The target was a GNAT family N-acetyltransferase from Bacillaceae.

Target sequence: MPNLETERLLIMDFFPEYAAAAAEGIEQLKKVFPYDVSDQWPNLDFAEILSFIADSLAKKPKDSKWTGLIIHKNDRILIGEIGCKGGPNEEGIVDIGYGIVPDYRGKGYATEATQEIVSWLFSQSLANMVTADCRHDNIGSQMVLEKAGFEKYKQDEELIFWRIRN

Starting nanobody, numbered sequentially along the chain: EVKLVESGGGLVQPGGSLRLSCAASGSITNFYIMGWYRQTPGKQRDLVADINSDGSTNYGDSVKGRFTISRDNTKNTVYLQMNSLKPEDTAVYYCYGIRWFWKLYWGQGTQVTVSS

Every structure and outcome below reflects how a prediction model saw the interface, and none was measured at the bench.

The first mutant carried F101V, in the binder's CDR3. The starting design had no reliable placement on the target, so F101 had no assignable partners. Computed binding stayed about level. The valine version could not be placed reliably either, and the starting design remained the parent.

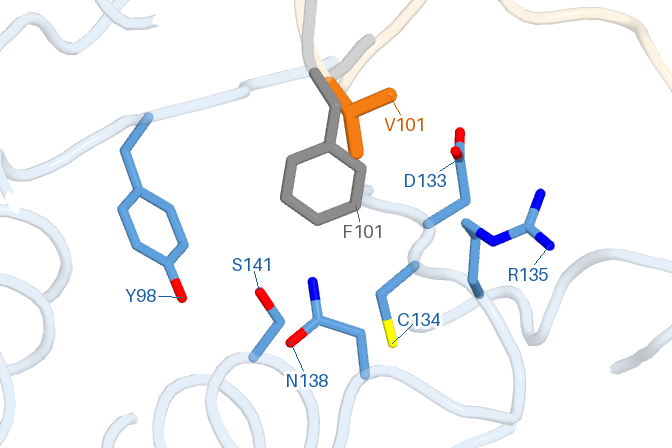
F101V, with the old side chain in gray, the new one in orange and target residues, including Y98, D133 and R135, in blue. Throughout, dashed lines are the polar contacts of just the one model drawn; the text counts only contacts that most of the models share.

Y32F removed a hydroxyl from a CDR1 residue whose contacts were likewise undefined. The modelled interface was about as good as before. F32 lay against target K85, but that contact brought no clear benefit, and the tyrosine was kept.

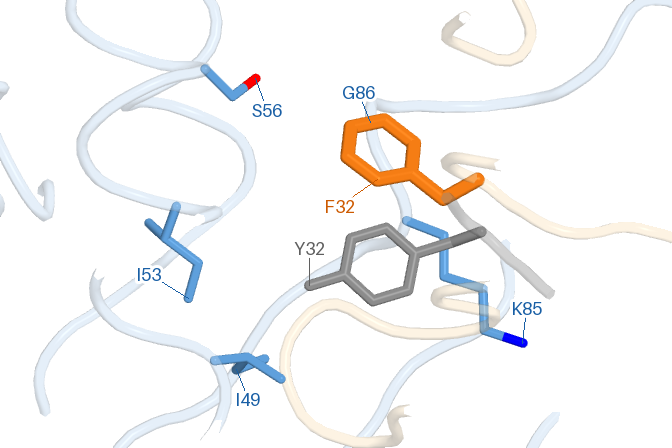
Y32F, shown with target I53, S56 and K85.

F101N put a small polar amide in place of the CDR3 ring, which still had no defined partners. Computed binding hardly moved. N101 only grazed target G97 and D133, probably too lightly to anchor the loop, and the mutation was dropped.

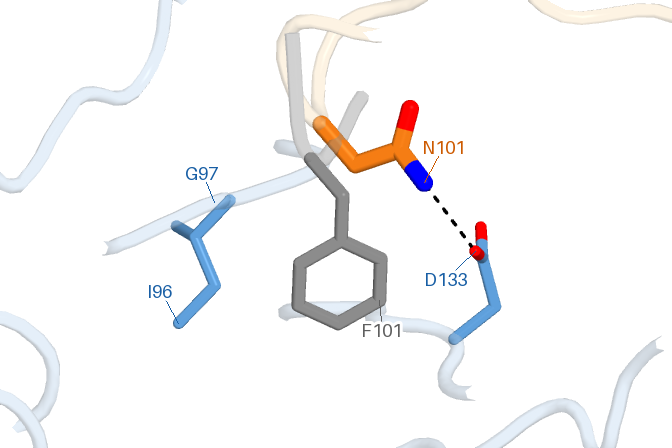
F101N, with the old binder laid onto the new pose beside target I96, G97 and D133.

In CDR2, N52D gave a negative charge to another residue without established contacts. The modelled interface improved, and this mutant became the parent. D52 formed a salt bridge with target K60. Aspartate is close to asparagine in shape, so the added charge was the likely source of the gain.

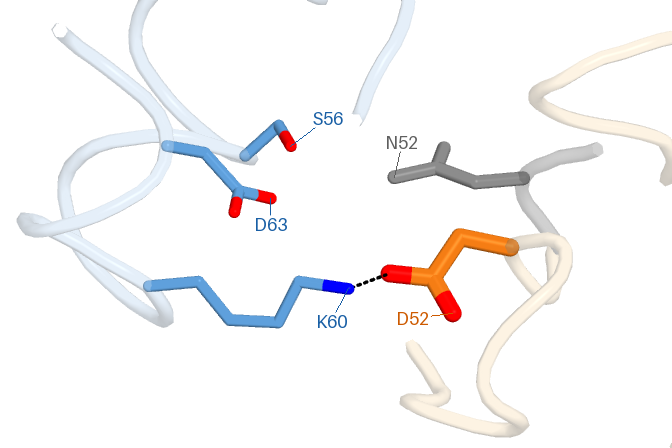
N52D, shown with target S56, K60 and D63.

W102K replaced a CDR3 tryptophan that only brushed target D45 and I49. Computed binding went up sharply. K102 formed salt bridges with target D95 and D133, hydrogen-bonded to the backbone of I96 and rested on G97. A flexible, positively charged side chain probably suited this acidic site much better than a bulky ring.

Elsewhere, binder N30 and the backbone of S27 gained hydrogen bonds to target D95 and D156, respectively. Binder I33 met target F52 while binder Y37 left it, and the bridge from D52 to target K60 disappeared. The new parent carried both N52D and W102K.

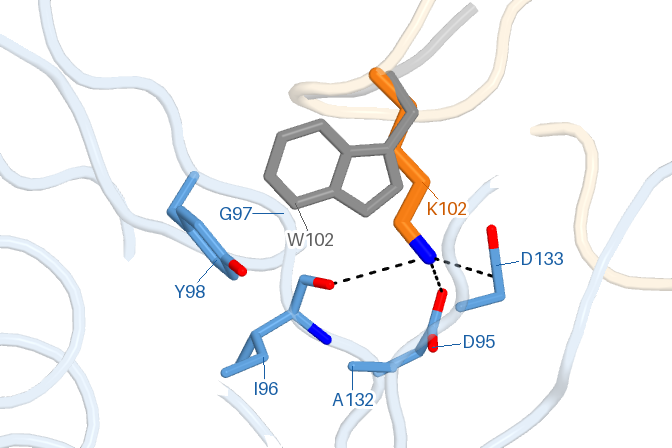
W102K, shown with target D95, I96, G97 and D133.

N30E altered the CDR1 asparagine that hydrogen-bonded to target D95. There was little change in computed binding, and the parent stood. E30 found no lasting partner, while binder S53 gained a hydrogen bond to target K85. Either the original bond mattered little or the new one offset its loss.

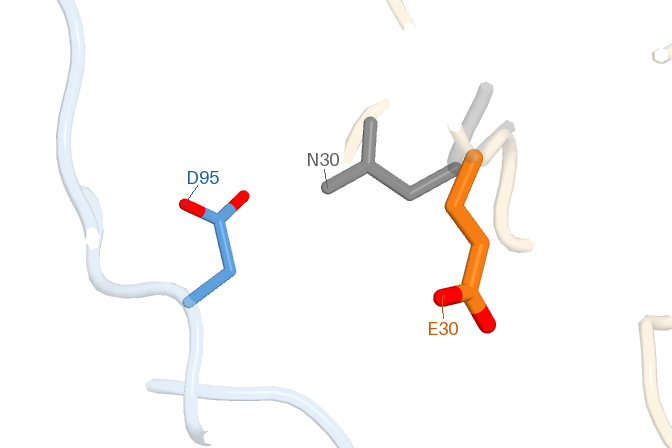
N30E, shown with target D95.

The I33L mutant moved the branch point of a CDR1 side chain that leaned on target F52. The modelled interface held steady. Leucine touched the same ring, suggesting that either aliphatic shape would serve, and I33 was retained.

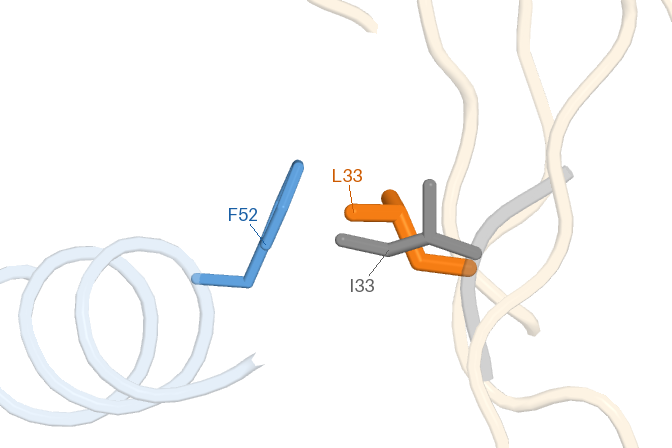
I33L, shown with target F52.

I98N introduced an amide where CDR3 sat against target I49 and F52. The modelled interface deteriorated, so the mutation was discarded. N98 lost F52 and scarcely reached I49, and binder S27, I28 and N30 lost their respective contacts with target D156, L159 and D95. A polar group probably fitted this hydrophobic patch poorly, and new contacts from binder E1 and L104 did not compensate.

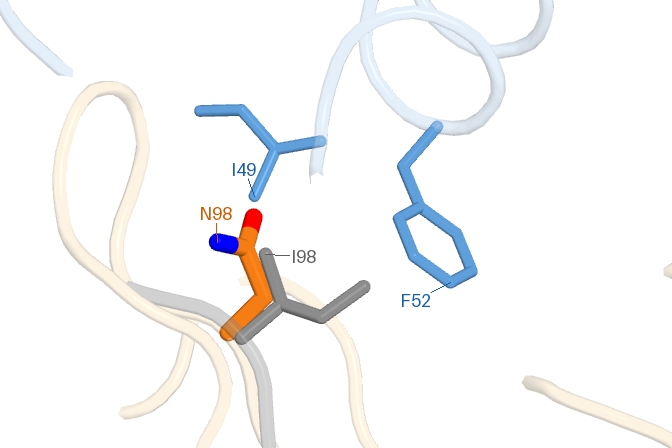
I98N, shown with target I49 and F52.

L104K placed a positive charge at a CDR3 position that touched target E48. Computed binding was essentially unchanged. The lysine lay against target F52 and formed no salt bridge with E48, so a nearby acid did not guarantee a pairing. The parent kept its leucine.

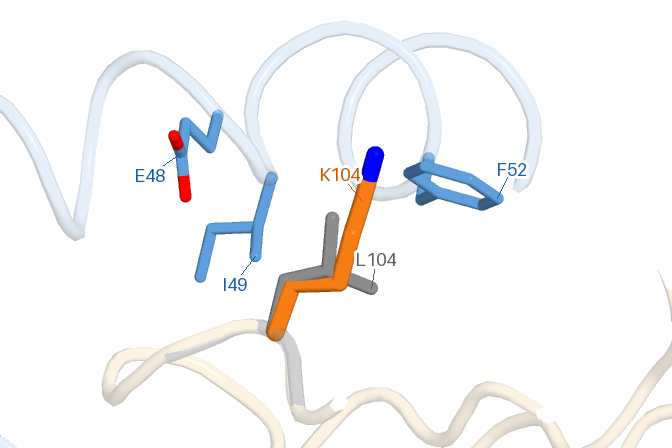
L104K, shown with target E48, I49 and F52.

R99H exchanged the CDR3 arginine that formed salt bridges with target D95 and D133. Computed binding went down steeply, and R99 stayed. Histidine made only glancing contact with those aspartates, and binder F101 came away from target I53. Being shorter and mostly neutral, histidine presumably lacked both the reach and the charge for this site.

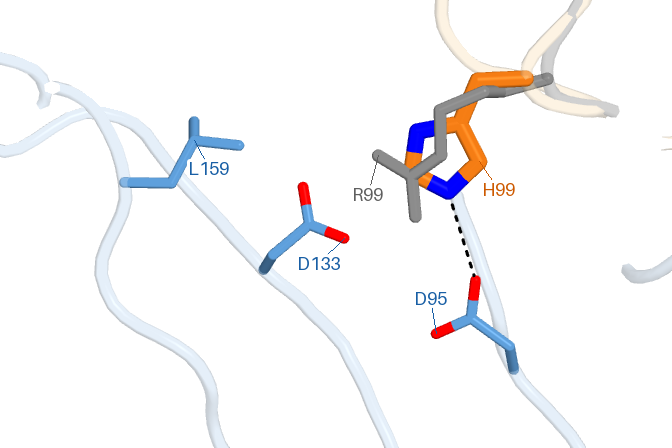
R99H, shown with target D95, D133 and L159.

With I98K, a lysine replaced the isoleucine resting on target I49 and F52. The modelled interface deteriorated badly. K98 kept I49 but lost F52, and the same CDR1 contacts vanished as with asparagine. Holding a charge against a nonpolar surface was probably costly, and the mutant was set aside.

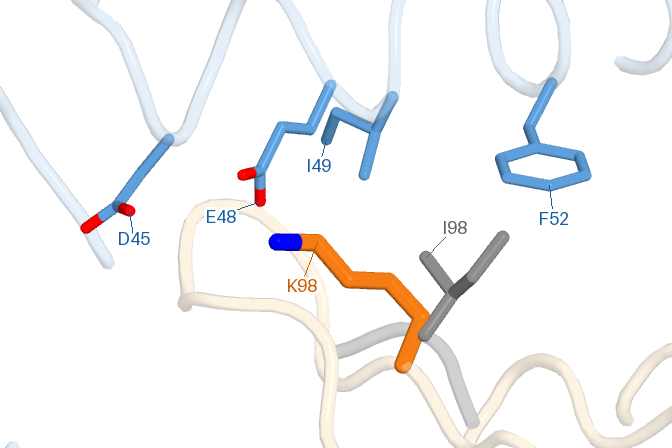
I98K, shown with target D45, E48, I49 and F52.

I98V trimmed a carbon from that same side chain beside target I49 and F52. Computed binding went up, and the mutation joined the parent. Valine preserved both contacts, which fitted the preference for a nonpolar residue suggested by asparagine and lysine. The contacts did not explain its advantage over isoleucine, though the smaller group may have settled in more easily.

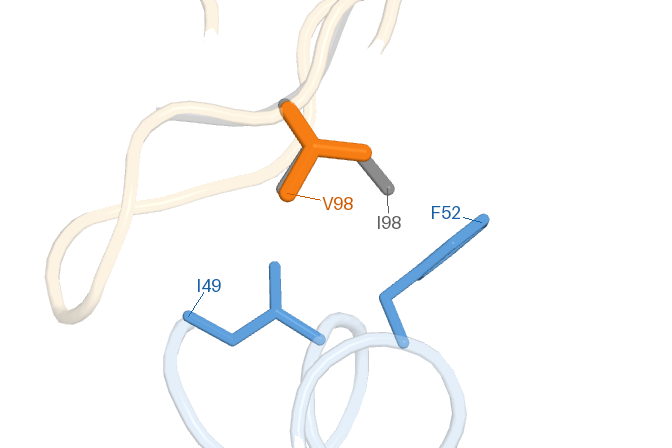
I98V, shown with target I49 and F52.

K103E reversed the charge of a CDR3 residue lying against target D45. The result was a drop in computed binding, and the lysine was kept. E103 sat near target D133, and binder E1 came close to target E157. Repulsion between these like charges was the likely cause.

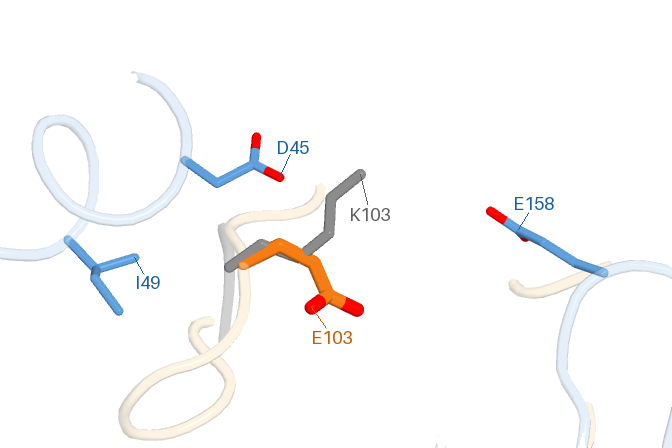
K103E, shown with target D45, I49 and E158.

Y32D replaced the CDR1 tyrosine, which in this parent hydrogen-bonded to target S56 and lay against both S56 and K85. The modelled interface neither improved nor deteriorated appreciably, and Y32 stayed. D32 still touched K85. Binder D52 gained a salt bridge to target K85 and binder N58 a hydrogen bond to target K59, while W100 and K102 in CDR3 lost some contacts. These shifts may have cancelled out.

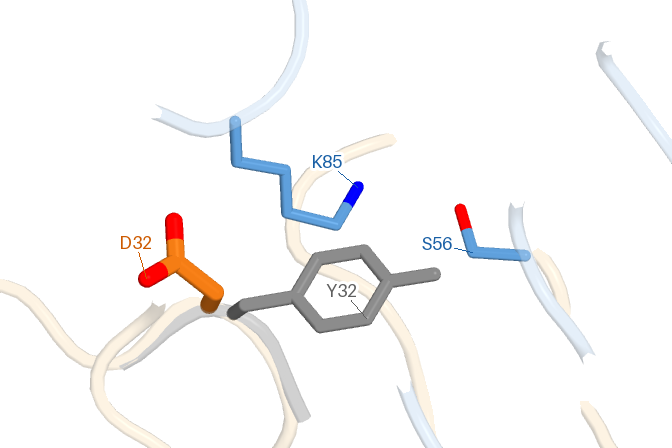
Y32D, shown with target S56 and K85.

Y105N changed a CDR3 tyrosine that had no persistent contact with the target. Computed binding remained about where it was. N105 was equally unengaged, which probably explained the tolerance, although contacts shifted elsewhere: binder K3 gained salt bridges with target D156 and E158, while binder V2 and N30 lost hydrogen bonds. The mutation was not carried forward.

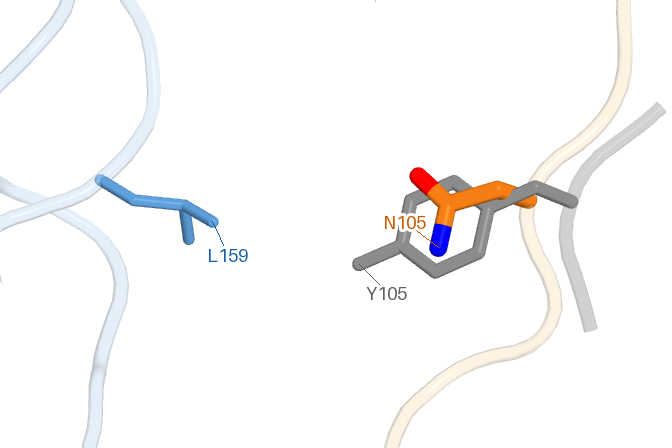
Y105N, shown with target L159.

K102L substituted a nonpolar side chain for the lysine that paired with target D95 and D133 and contacted I96 and G97. The modelled interface deteriorated severely, and K102 was retained. Leucine only skimmed target D45, I49, G97 and D133, and the return of the bridge from binder D52 to target K60 did not rescue it. Together with the tryptophan result, this pointed to a need for positive charge here.

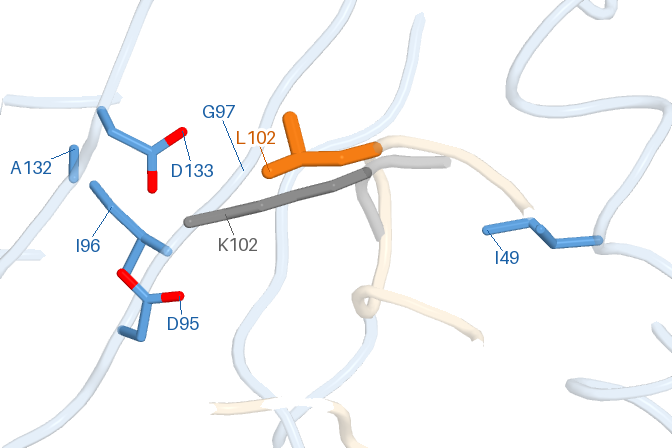
K102L, shown with target I49, D95, G97 and D133.

The best design combined N52D, I98V and W102K. Its computed binding was far above that of the starting design, and its interface was predicted with confidence.

Final sequence: EVKLVESGGGLVQPGGSLRLSCAASGSITNFYIMGWYRQTPGKQRDLVADIDSDGSTNYGDSVKGRFTISRDNTKNTVYLQMNSLKPEDTAVYYCYGVRWFKKLYWGQGTQVTVSS

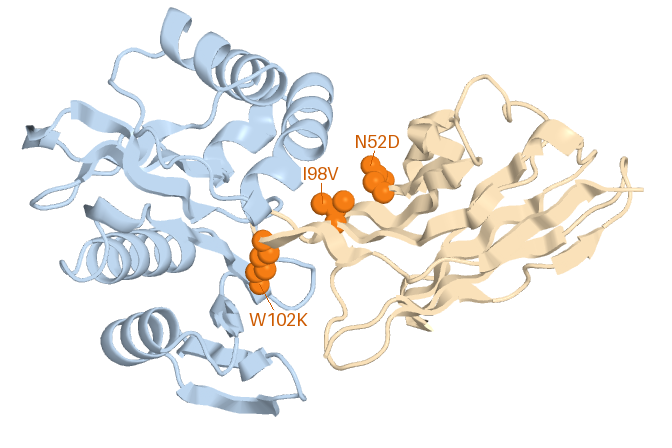
The whole final complex, with the target in pale blue, the binder in pale orange and the side chains from N52D, I98V and W102K as orange spheres.

Overall, the predictions favored long, positively charged side chains at binder positions 99 and 102, reaching target D95 and D133, and a compact hydrophobic residue at 98, against target I49 and F52. Binder W100 and F101 added broad aromatic contact around target I53 and T67, although neither was varied in that pose. At the edges, binder S27 and I28 lay against target F161, and binder D54 paired with target K60. D52 helped when introduced, but its salt bridge was absent from the final model.

Binder positions 30, 32, 33, 104 and 105 tolerated the substitutions tried, without benefit. The predictions argued against a polar or charged residue at 98, an acid at 103 near the target's own acids, and loss of the positive charge at either 99 or 102.